The binder covered one face of a helix on its target, an Immunity protein 40 domain-containing protein from Pseudomonas, along with a neighbouring stretch of loop and strand. This surface had a hydrophobic middle bordered by polar and acidic side chains.

Target sequence: MTLADLQRLSVSQSELVLPYPHAITALQLLEATGAILMGWEGWLLYPDGRLGHSDMHQGTTDTSALSSSEAYSWAKASMTLSQNEHELQNETTDIKLLFCIVVNA

Starting binder, a 120-residue nanobody (VHH): QLQLVESGGGLVQPGGSLRLSCAASGFTQGTTNMAWVRQPHGKGLEYIATIDGKFYKTYYSDSVKGRFTISRDNAKNTLYLQMNSLKPEDTAMYYCARLYRDGGWWQPYKGQGTQVTVSS

This is the structural model for those sequences.
């Protein structure tokens, strides 16, 4: 699976906004390109198709003191934990958590 | 005083097993999100595994899935990493970490590490 494949799966034409586990794959591929990770932001996809911003799920940290590998490692861990928390809190809803990956070109 | 102290590292032959421990103090690790990460010498930090603080659901990176198991013993306030079928590429400094969320922001805290060397 390539970054172009993932961009086609994204709900945004200009950003990578992906569900778990595709968001993890995107992090792996972005790291391999040398992209500078700034963090991630949680989006919510409602059953009626509306998109919202998640106030509960964000993986943005102060990356100014982190190596690139540290930034990517903490992003993978926090996405995984946020996905699990979302699933447990939304067992009976069709609200999906999406991960908007923020990079600095 | 939050503190994480890893132990159990050492020299092991390929195909061998090791169990790492992470003793926590200053907080109850059994109610928090915990992770293991590693760093091979001269290379970047690599995410390995997480365990959540509520239902103890576990997740693994593809590089260790099926070979490593994260677990905890709440009576000892200790996190574990069972490592089986060890390979030379598993050679690294291994760190446990606490992942705390304050508002919407994740705050990682990593211990000092324990060295694992897989070599004949």
């Amino acid at each position: 699976m390539t970054l172009a494949d993932l961009q086609r799966l994204s709900v945004s034409q200009s950003e990578l906004v992906l569900p778990y586990p595709h968001a993890i794959t995107a992090l792996q591929l972005l790291e391999a390109t040398g992209a500078i990770l700034m963090g991630w932001e949680g989006w919510l996809l409602y059953p009626d198709g509306r998109l919202g911003h998640s106030d509960m799920h964000q993986g943005t940290t102060d990356t100014s003191a982190l190596s690139s590998s540290e930034a990517y490692s903490w992003a993978k861990a926090s996405m995984t934990l946020s996905q699990n928390e979302h699933e447990l809190q939304n067992e009976t809803t069709d609200i999906k958590l999406l991960f908007c990956i923020v990079v600095n070109a | 005083q939050l503190q994480l102290v890893e132990s159990g590292g050492g020299l092991v032959q390929p195909g061998g097993s090791l169990r790492l421990s992470c003793a926590a103090s200053g907080f109850t690790q059994g109610t928090t999100n915990m992770a293991w990460v590693r760093q091979p010498h001269g290379k970047g930090l690599e995410y390995i595994a997480t365990i959540d603080g509520k239902f103890y659901k576990t997740y693994y990176s593809d590089s260790v899935k099926g070979r490593f198991t994260i677990s905890r013993d709440n009576a000892k306030n200790t996190l574990y990493l069972q490592m089986n079928s060890l390979k030379p590429e598993d050679t690294a400094m291994y760190y446990c970490a606490r992942l705390y969320r304050d508002g919407g922001w994740w705050q990682p805290y990593k211990g000092q590490g324990t060295q694992v060397t897989v070599s004949s």

Numbering runs sequentially along each chain and follows no antibody scheme. At the start, the nanobody's framework residues Val37, Leu45 and Tyr47 lay against the helix around target Ser73 and Trp74, while its three binding loops (CDR1 to CDR3) gathered around target Leu81. Every verdict on binding came from a prediction about the interface, and the structures too were computed, not measured. Each step was compared with the parent sequence, the best design up to that point.

## Step 1: Positions 59 and 105

With Tyr59→Asp + Trp105→Arg, the nanobody was predicted to bind more tightly, and this became the parent sequence. Tyr59, just after CDR2, had rested on target Thr80 and Asn84, hydrogen bonding to the latter. The shorter aspartate kept the Thr80 contact and bonded to target Tyr20 instead. In CDR3, Trp105 had lain against target Thr60, whereas arginine only grazed that strand. Both replacements exchanged an aromatic ring for a charge, and neither could be credited alone.

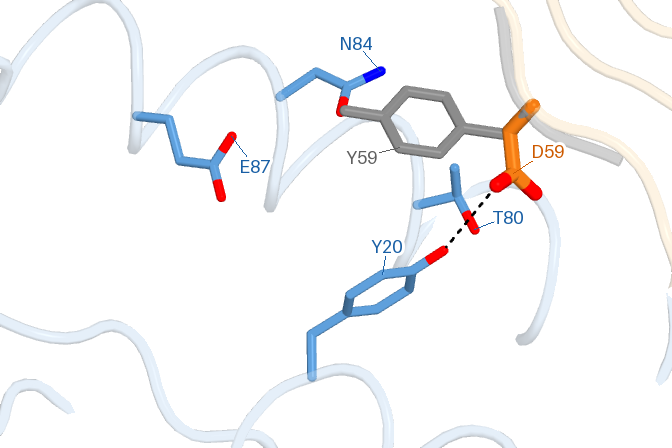
Tyr59→Asp, with the old side chain in gray, the new one in orange, and target Tyr20, Thr80, Asn84 and Glu87 in blue. In every panel, a dashed line is a polar contact in that particular model; the text goes by what most predictions agree on, which may be fewer bonds.

## Step 2: Position 52

Asp52→Ser, in CDR2, was predicted to be damaging and was not kept. Aspartate had made only glancing contact with target Leu81 and Asn84, and serine brushed Leu81 alone. The carboxylate may have offered Asn84 a polar partner that the shorter serine could not.

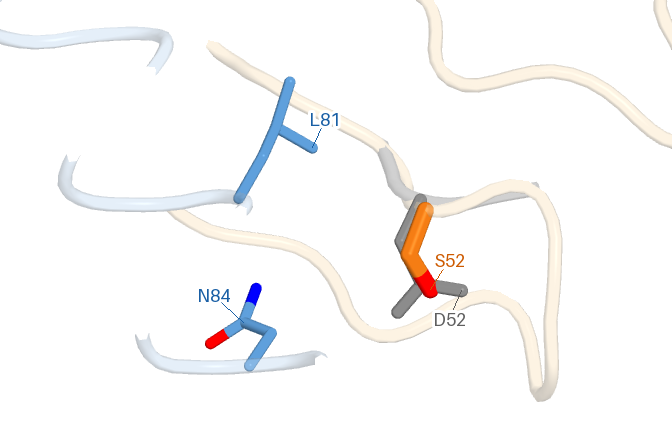
Asp52→Ser beside target Leu81 and Asn84.

## Step 3: Position 106

The Trp106→Ser variant was predicted to bind far more weakly, so the parent sequence stood. This CDR3 tryptophan had nestled against target Trp40, Ser78 and Leu81 and formed a hydrogen bond to Ser82. No reliable complex emerged with serine, which was probably too small to cover that patch.

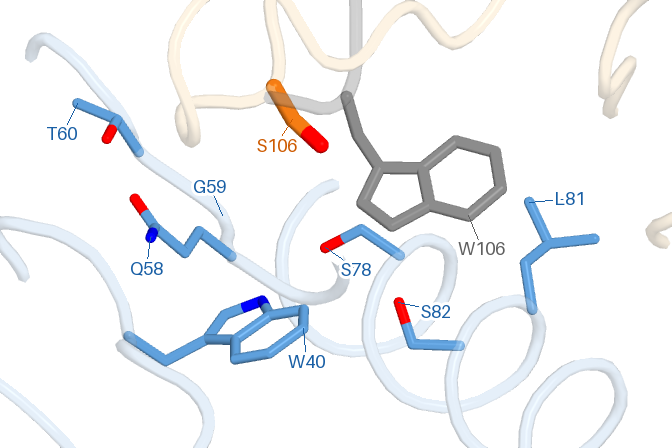
Trp106→Ser among target residues including Trp40, Ser78, Leu81 and Ser82.

## Step 4: Position 59

Asp59→Phe was predicted to be tolerated, with no clear gain, and aspartate stayed. The ring gave up the hydrogen bond to target Tyr20 and lay across Thr80 and Asn84. Nearby, binder Asp52 gained a hydrogen bond to target Asn84, while binder Lys57 lost its salt bridge to target Glu87. These gains and losses may have cancelled out.

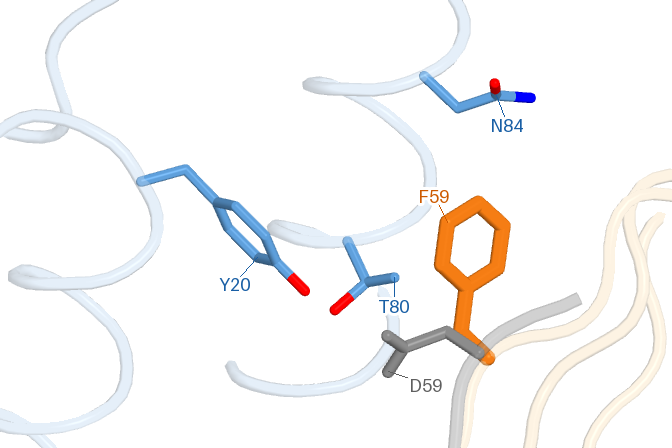
Asp59→Phe with target Tyr20, Thr80 and Asn84.

## Step 5: Positions 33 and 106

Together, Asn33→Thr + Trp106→Phe were predicted to be severely damaging and were dropped. Asn33, at the end of CDR1, had shared target Leu81 with binder Trp106. Phenylalanine is smaller than tryptophan and has no side-chain donor for target Ser82, while threonine branches close to the backbone. The variant could not be placed reliably, and either replacement might have been responsible.

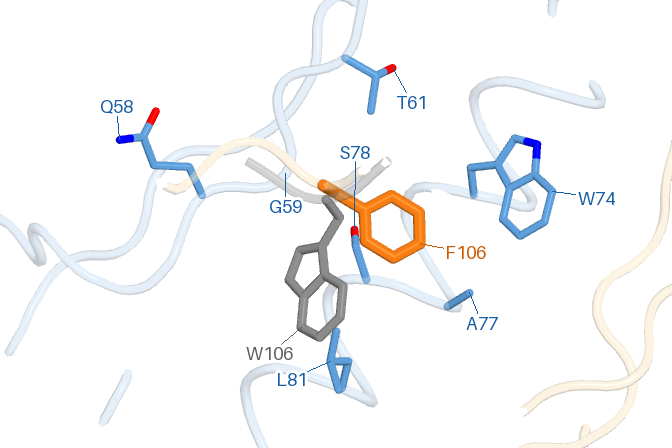
Trp106→Phe near target residues including Trp74, Ala77, Ser78 and Leu81.

## Step 6: Position 52

Asp52→Arg gave a nanobody predicted to bind far more weakly, and it was set aside. A short acid near target Leu81 and Asn84 had become a long base. The model was too uncertain to show new contacts, but arginine may have been too bulky here, despite the acidic target Glu85 nearby.

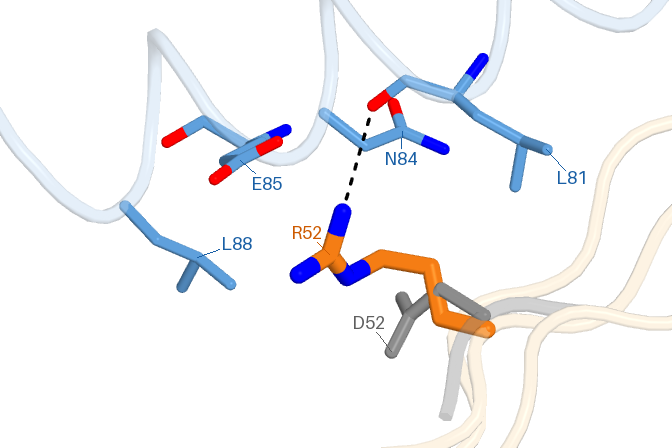
Asp52→Arg with target Leu81, Asn84, Glu85 and Leu88.

## Step 7: Position 50

Thr50→Tyr was predicted to be highly damaging, leaving the parent sequence unchanged. At the base of CDR2, threonine had fitted against target Ala77 and Leu81. No trustworthy arrangement was found with tyrosine, suggesting that the helix passed too close to admit a large ring.

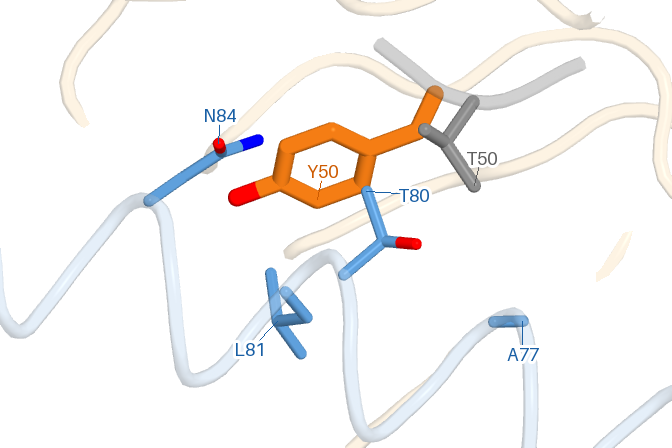
Thr50→Tyr facing target Ala77, Thr80, Leu81 and Asn84.

## Step 8: Positions 50 and 57

The nanobody carrying Thr50→Ser + Lys57→Phe was predicted to bind far more weakly and was discarded. Serine removed a methyl group from the side chain touching target Ala77 and Leu81. In CDR2, Lys57 had made a hydrogen bond to target Asn84 and a salt bridge to Glu87, neither of which a phenyl ring can form. The new contacts were uncertain, and the two effects could not be separated.

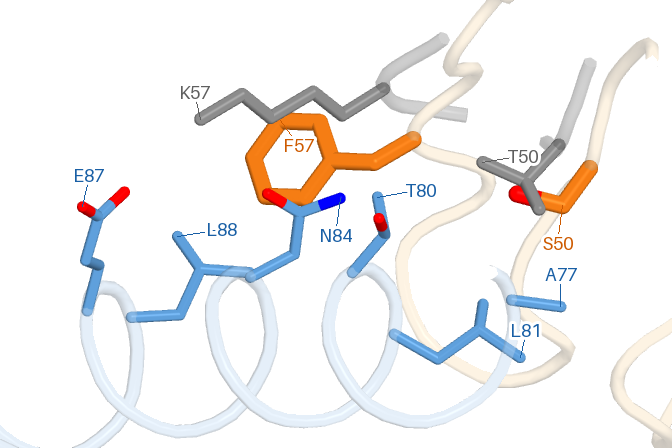
Thr50→Ser + Lys57→Phe with target residues including Ala77, Leu81, Asn84 and Glu87.

## Step 9: Position 55

Phe55→Ser was predicted to be advantageous and entered the parent sequence. At the tip of CDR2, phenylalanine had leaned on target Leu88, whereas serine made no lasting contact. Elsewhere, binder Arg105 settled against target Gln58 and Thr61, and binder Lys57 lost its hydrogen bond to target Asn84. The local contacts did not explain the gain, though a small polar residue may have suited this turn better.

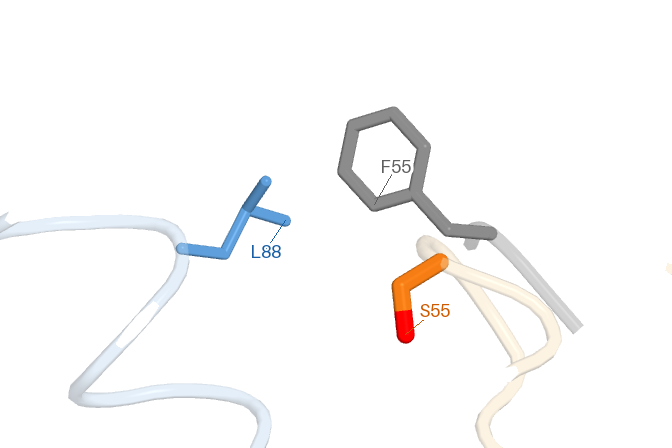
Phe55→Ser next to target Leu88.

## Step 10: Positions 29 and 32

After Gln29→Phe + Thr32→Gly, the nanobody was predicted to bind far more tightly, and both replacements were carried forward. Neither CDR1 position touched the target consistently, before or after. However, binder Asp52 now rested on target Leu81 and hydrogen bonded to Asn84, and binder Leu99 reached target Ser78. The effect was presumably indirect, perhaps a reshaping of CDR1 that seated the adjacent loops better. Each replacement's share remained unknown.

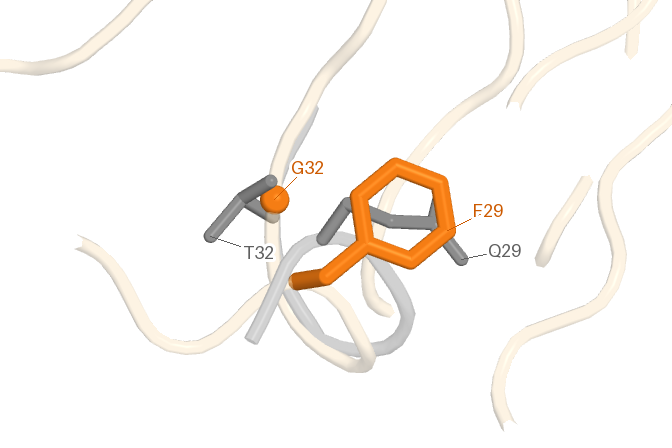
Gln29→Phe + Thr32→Gly, with no target residue near enough to draw.

## Step 11: Positions 104 and 106

Gly104→Lys + Trp106→Glu, both in CDR3, were predicted to be severely damaging and were not adopted. Lysine lay against target Asp55, which glycine had only skimmed. Of tryptophan's partners, glutamate kept just target Ser78, and it brought a negative charge close to target Glu85. Hydrogen bonds from binder Asp52 to target Asn84 and from binder Arg101 to target His57 also disappeared. Lost packing and charge repulsion were plausible causes, although the lysine could have contributed.

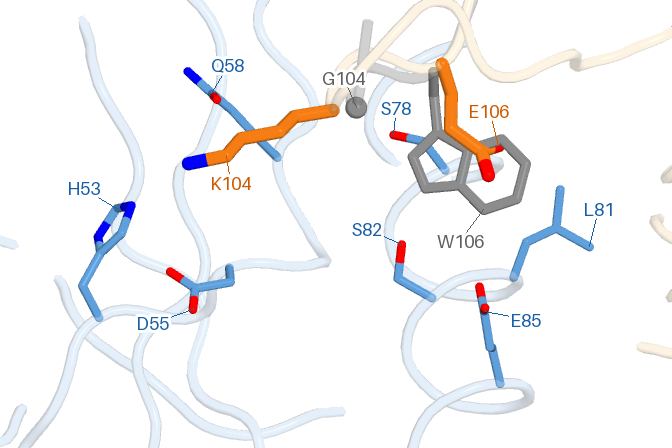
Gly104→Lys + Trp106→Glu with target residues including Asp55, Ser78, Leu81 and Glu85.

## Step 12: Position 106

With Trp106→Pro, the design was predicted to bind far more weakly, so tryptophan remained. In this parent sequence, Trp106 supplemented its side-chain contacts with a main-chain hydrogen bond to the backbone of target Gln58. Proline lacks both the broad aromatic surface and a backbone NH, which may explain why no dependable complex was obtained.

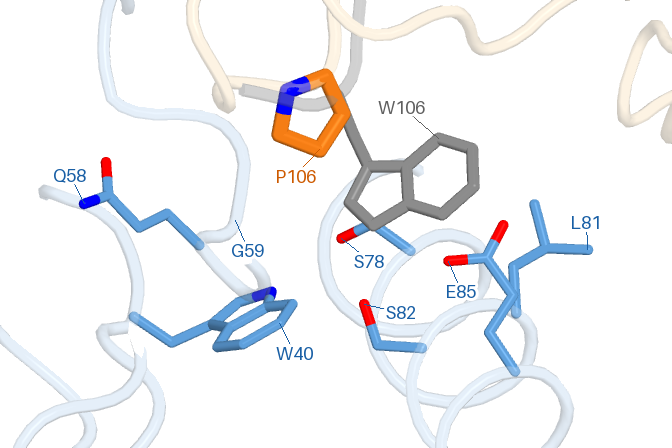
Trp106→Pro amid target residues including Trp40, Gln58, Leu81 and Ser82.

## Step 13: Position 101

Arg101→Lys, in CDR3, was predicted to be tolerated but did not displace the parent sequence. Lysine preserved the salt bridge to target Glu85 and the hydrogen bond to the backbone of target Met56. The bond to target His57 was lost, as was the packing of binder Leu45 against target Ser69. A long, positively charged side chain therefore seemed sufficient.

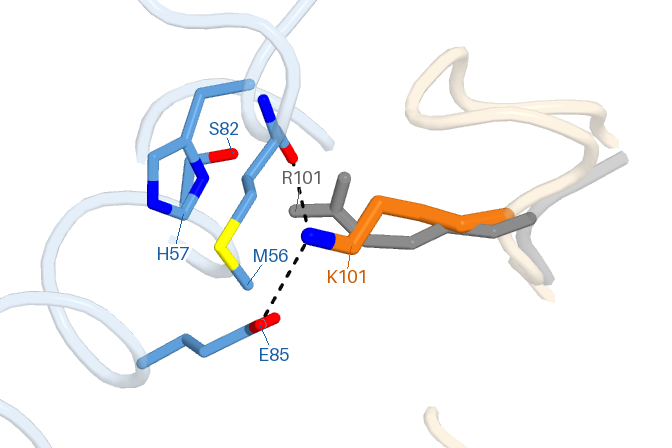
Arg101→Lys with target Met56, His57, Ser82 and Glu85.

## Step 14: Positions 105 and 106

The Arg105→Gln + Trp106→Tyr variant was predicted to bind about as tightly as the parent sequence, which was retained. Glutamine stayed against target Gln58 and Thr60 without arginine's hydrogen bond. Tyrosine still covered target Ser78 and Leu81 but lost Trp40 and Ser82, and its backbone bonded to target Gly59 and Thr61 in place of Gln58. Binder Lys110 gained a salt bridge to target Glu70, while binder Arg101 released target His57. A large polar aromatic thus appeared workable, possibly helped by the new contacts.

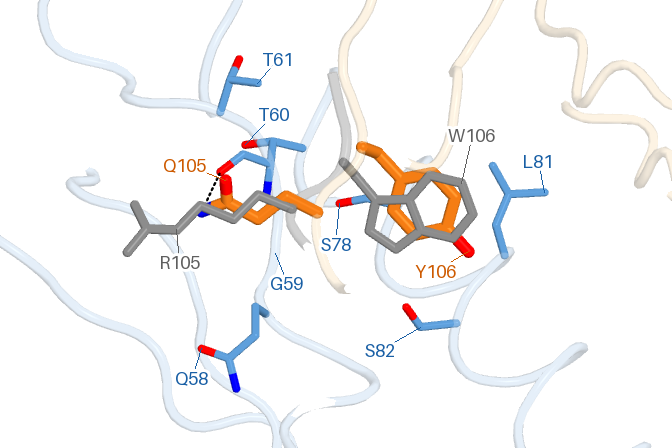
Arg105→Gln + Trp106→Tyr alongside target Gln58 to Thr61, Ser78, Leu81 and Ser82.

## Step 15: Position 33

Asn33→Arg was predicted to be damaging and went no further. Arginine maintained contact with target Leu81 and added a salt bridge to Glu85. However, binder Asp52 lost its hold on target Leu81 and Asn84 and ended up near the like-charged Glu85, and binder Asp59 lost its bond to target Tyr20. The disturbance apparently outweighed the new ion pair.

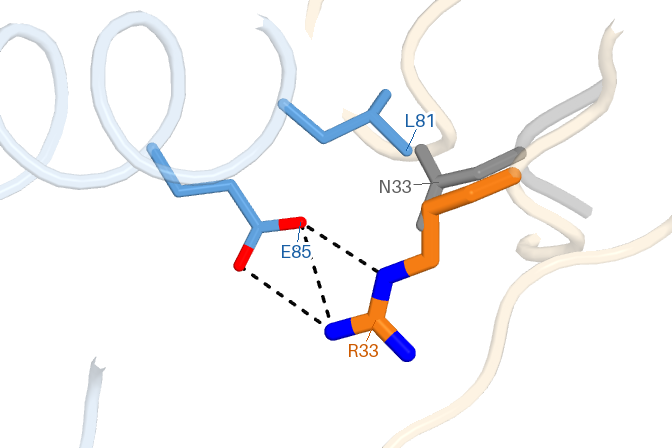
Asn33→Arg beside target Leu81 and Glu85.

## Step 16: Positions 52 and 106

Asp52→Asn + Trp106→Thr produced a design predicted to bind far more weakly, and neither was kept. Asparagine retained aspartate's contacts and added a hydrogen bond to the backbone of target Leu81. Threonine bonded to the target backbone at Gln58 and Thr60 and still touched Ser78, but lost Trp40, Leu81 and Ser82. Binder Asp59 and Arg105 also lost hydrogen bonds. The new polar contacts probably could not make up for the missing ring, though neither replacement was tested alone.

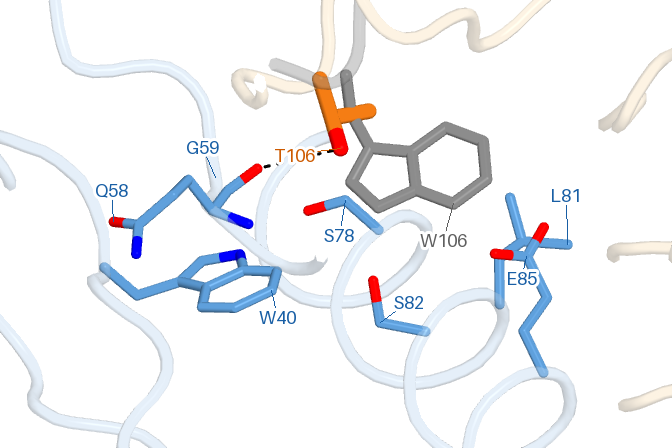
Trp106→Thr with target residues including Trp40, Gln58, Ser78 and Leu81.

## Step 17: Position 33

Asn33→Val was predicted to be highly damaging, so asparagine stayed. Valine still touched target Leu81, and binder Trp106 gained contact with target Glu85. Farther along the helix, binder Tyr47 lost its backbone hydrogen bond to target Ser73 and its contact with Lys76, and binder Thr50 parted from target Ala77. Branching near the backbone may have shifted the nanobody on the helix.

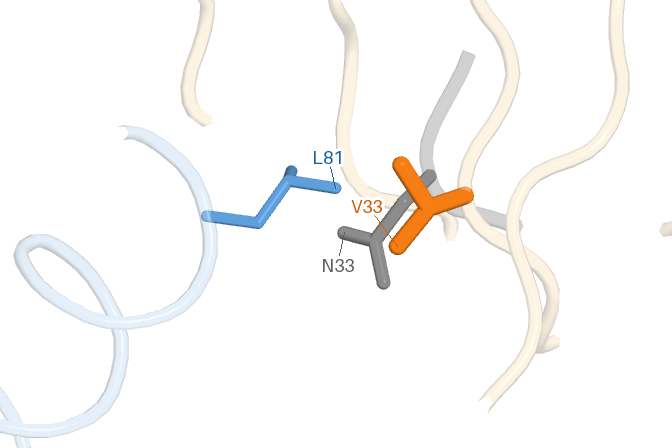
Asn33→Val against target Leu81.

## Step 18: Positions 33 and 52

With Asn33→Phe + Asp52→Gly, the nanobody was predicted to bind more weakly, and the parent sequence held. Phenylalanine extended from target Leu81 onto Glu85, but glycine scarcely reached Leu81 and lost the hydrogen bond to target Asn84. CDR3 contacts also changed: binder Arg101 and Trp106 lost bonds to the target backbone, while Arg105 gained some. The wider ring contact seemingly failed to offset the losses, which could not be assigned to either replacement.

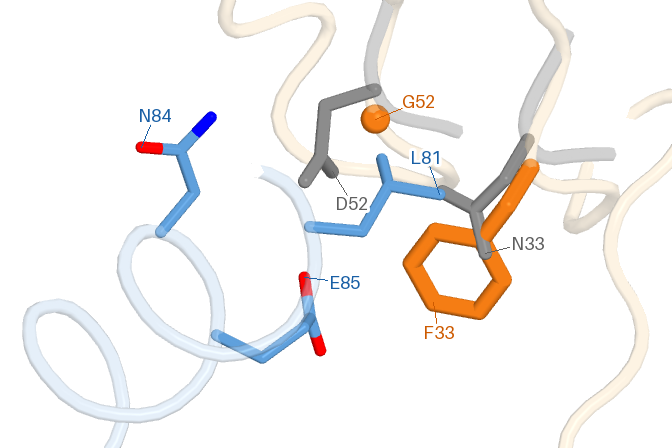
Asn33→Phe + Asp52→Gly with target Leu81, Asn84 and Glu85.

## The resulting design

The best design was the parent sequence from step 10, carrying Gln29→Phe + Thr32→Gly + Phe55→Ser + Tyr59→Asp + Trp105→Arg. It was predicted to bind far more tightly than the start, with a confidently modelled interface.

Final sequence: QLQLVESGGGLVQPGGSLRLSCAASGFTFGTGNMAWVRQPHGKGLEYIATIDGKSYKTDYSDSVKGRFTISRDNAKNTLYLQMNSLKPEDTAMYYCARLYRDGGRWQPYKGQGTQVTVSS

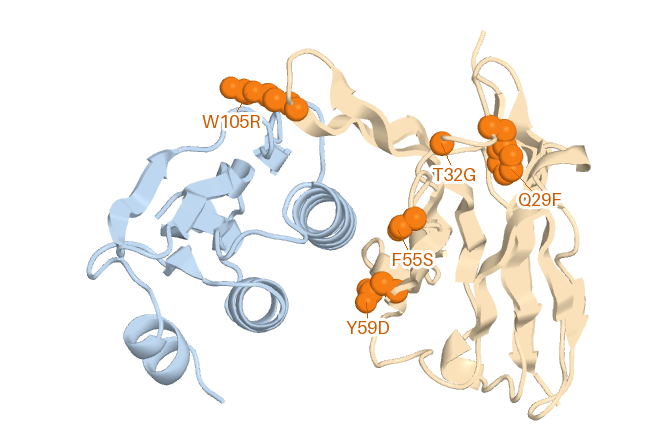
The whole final complex, with the target in pale blue, the binder in pale orange and the side chains that differ from the start as orange spheres.

The predictions favored a binder that covered target Trp74 and Leu81 and made polar contacts around them. Binder Val37, Leu45, Ala97, Leu99, Pro108 and Lys110 enclosed target Trp74, with binder Tyr47 alongside, although none of these was varied. Around target Leu81, the preferred binder residues were tryptophan at 106 and the compact, polar Asn33, Thr50 and Asp52. Tyrosine at 106 was tolerated together with Gln105.

At the edges, the favored design paired binder Lys57 with target Glu87, and arginine or lysine at 101 with target Glu85. Binder position 59 accepted aspartate or phenylalanine. Ser55 and the Phe29 and Gly32 pair were favored without steadily touching the target.

The predictions argued against small, acidic or proline residues at binder position 106, a bulky ring at 50, serine or arginine at 52, and valine or arginine at 33. They also disfavored variants that gained a salt bridge or hydrogen bond while loosening both the packing around target Leu81 and the bond to target Tyr20.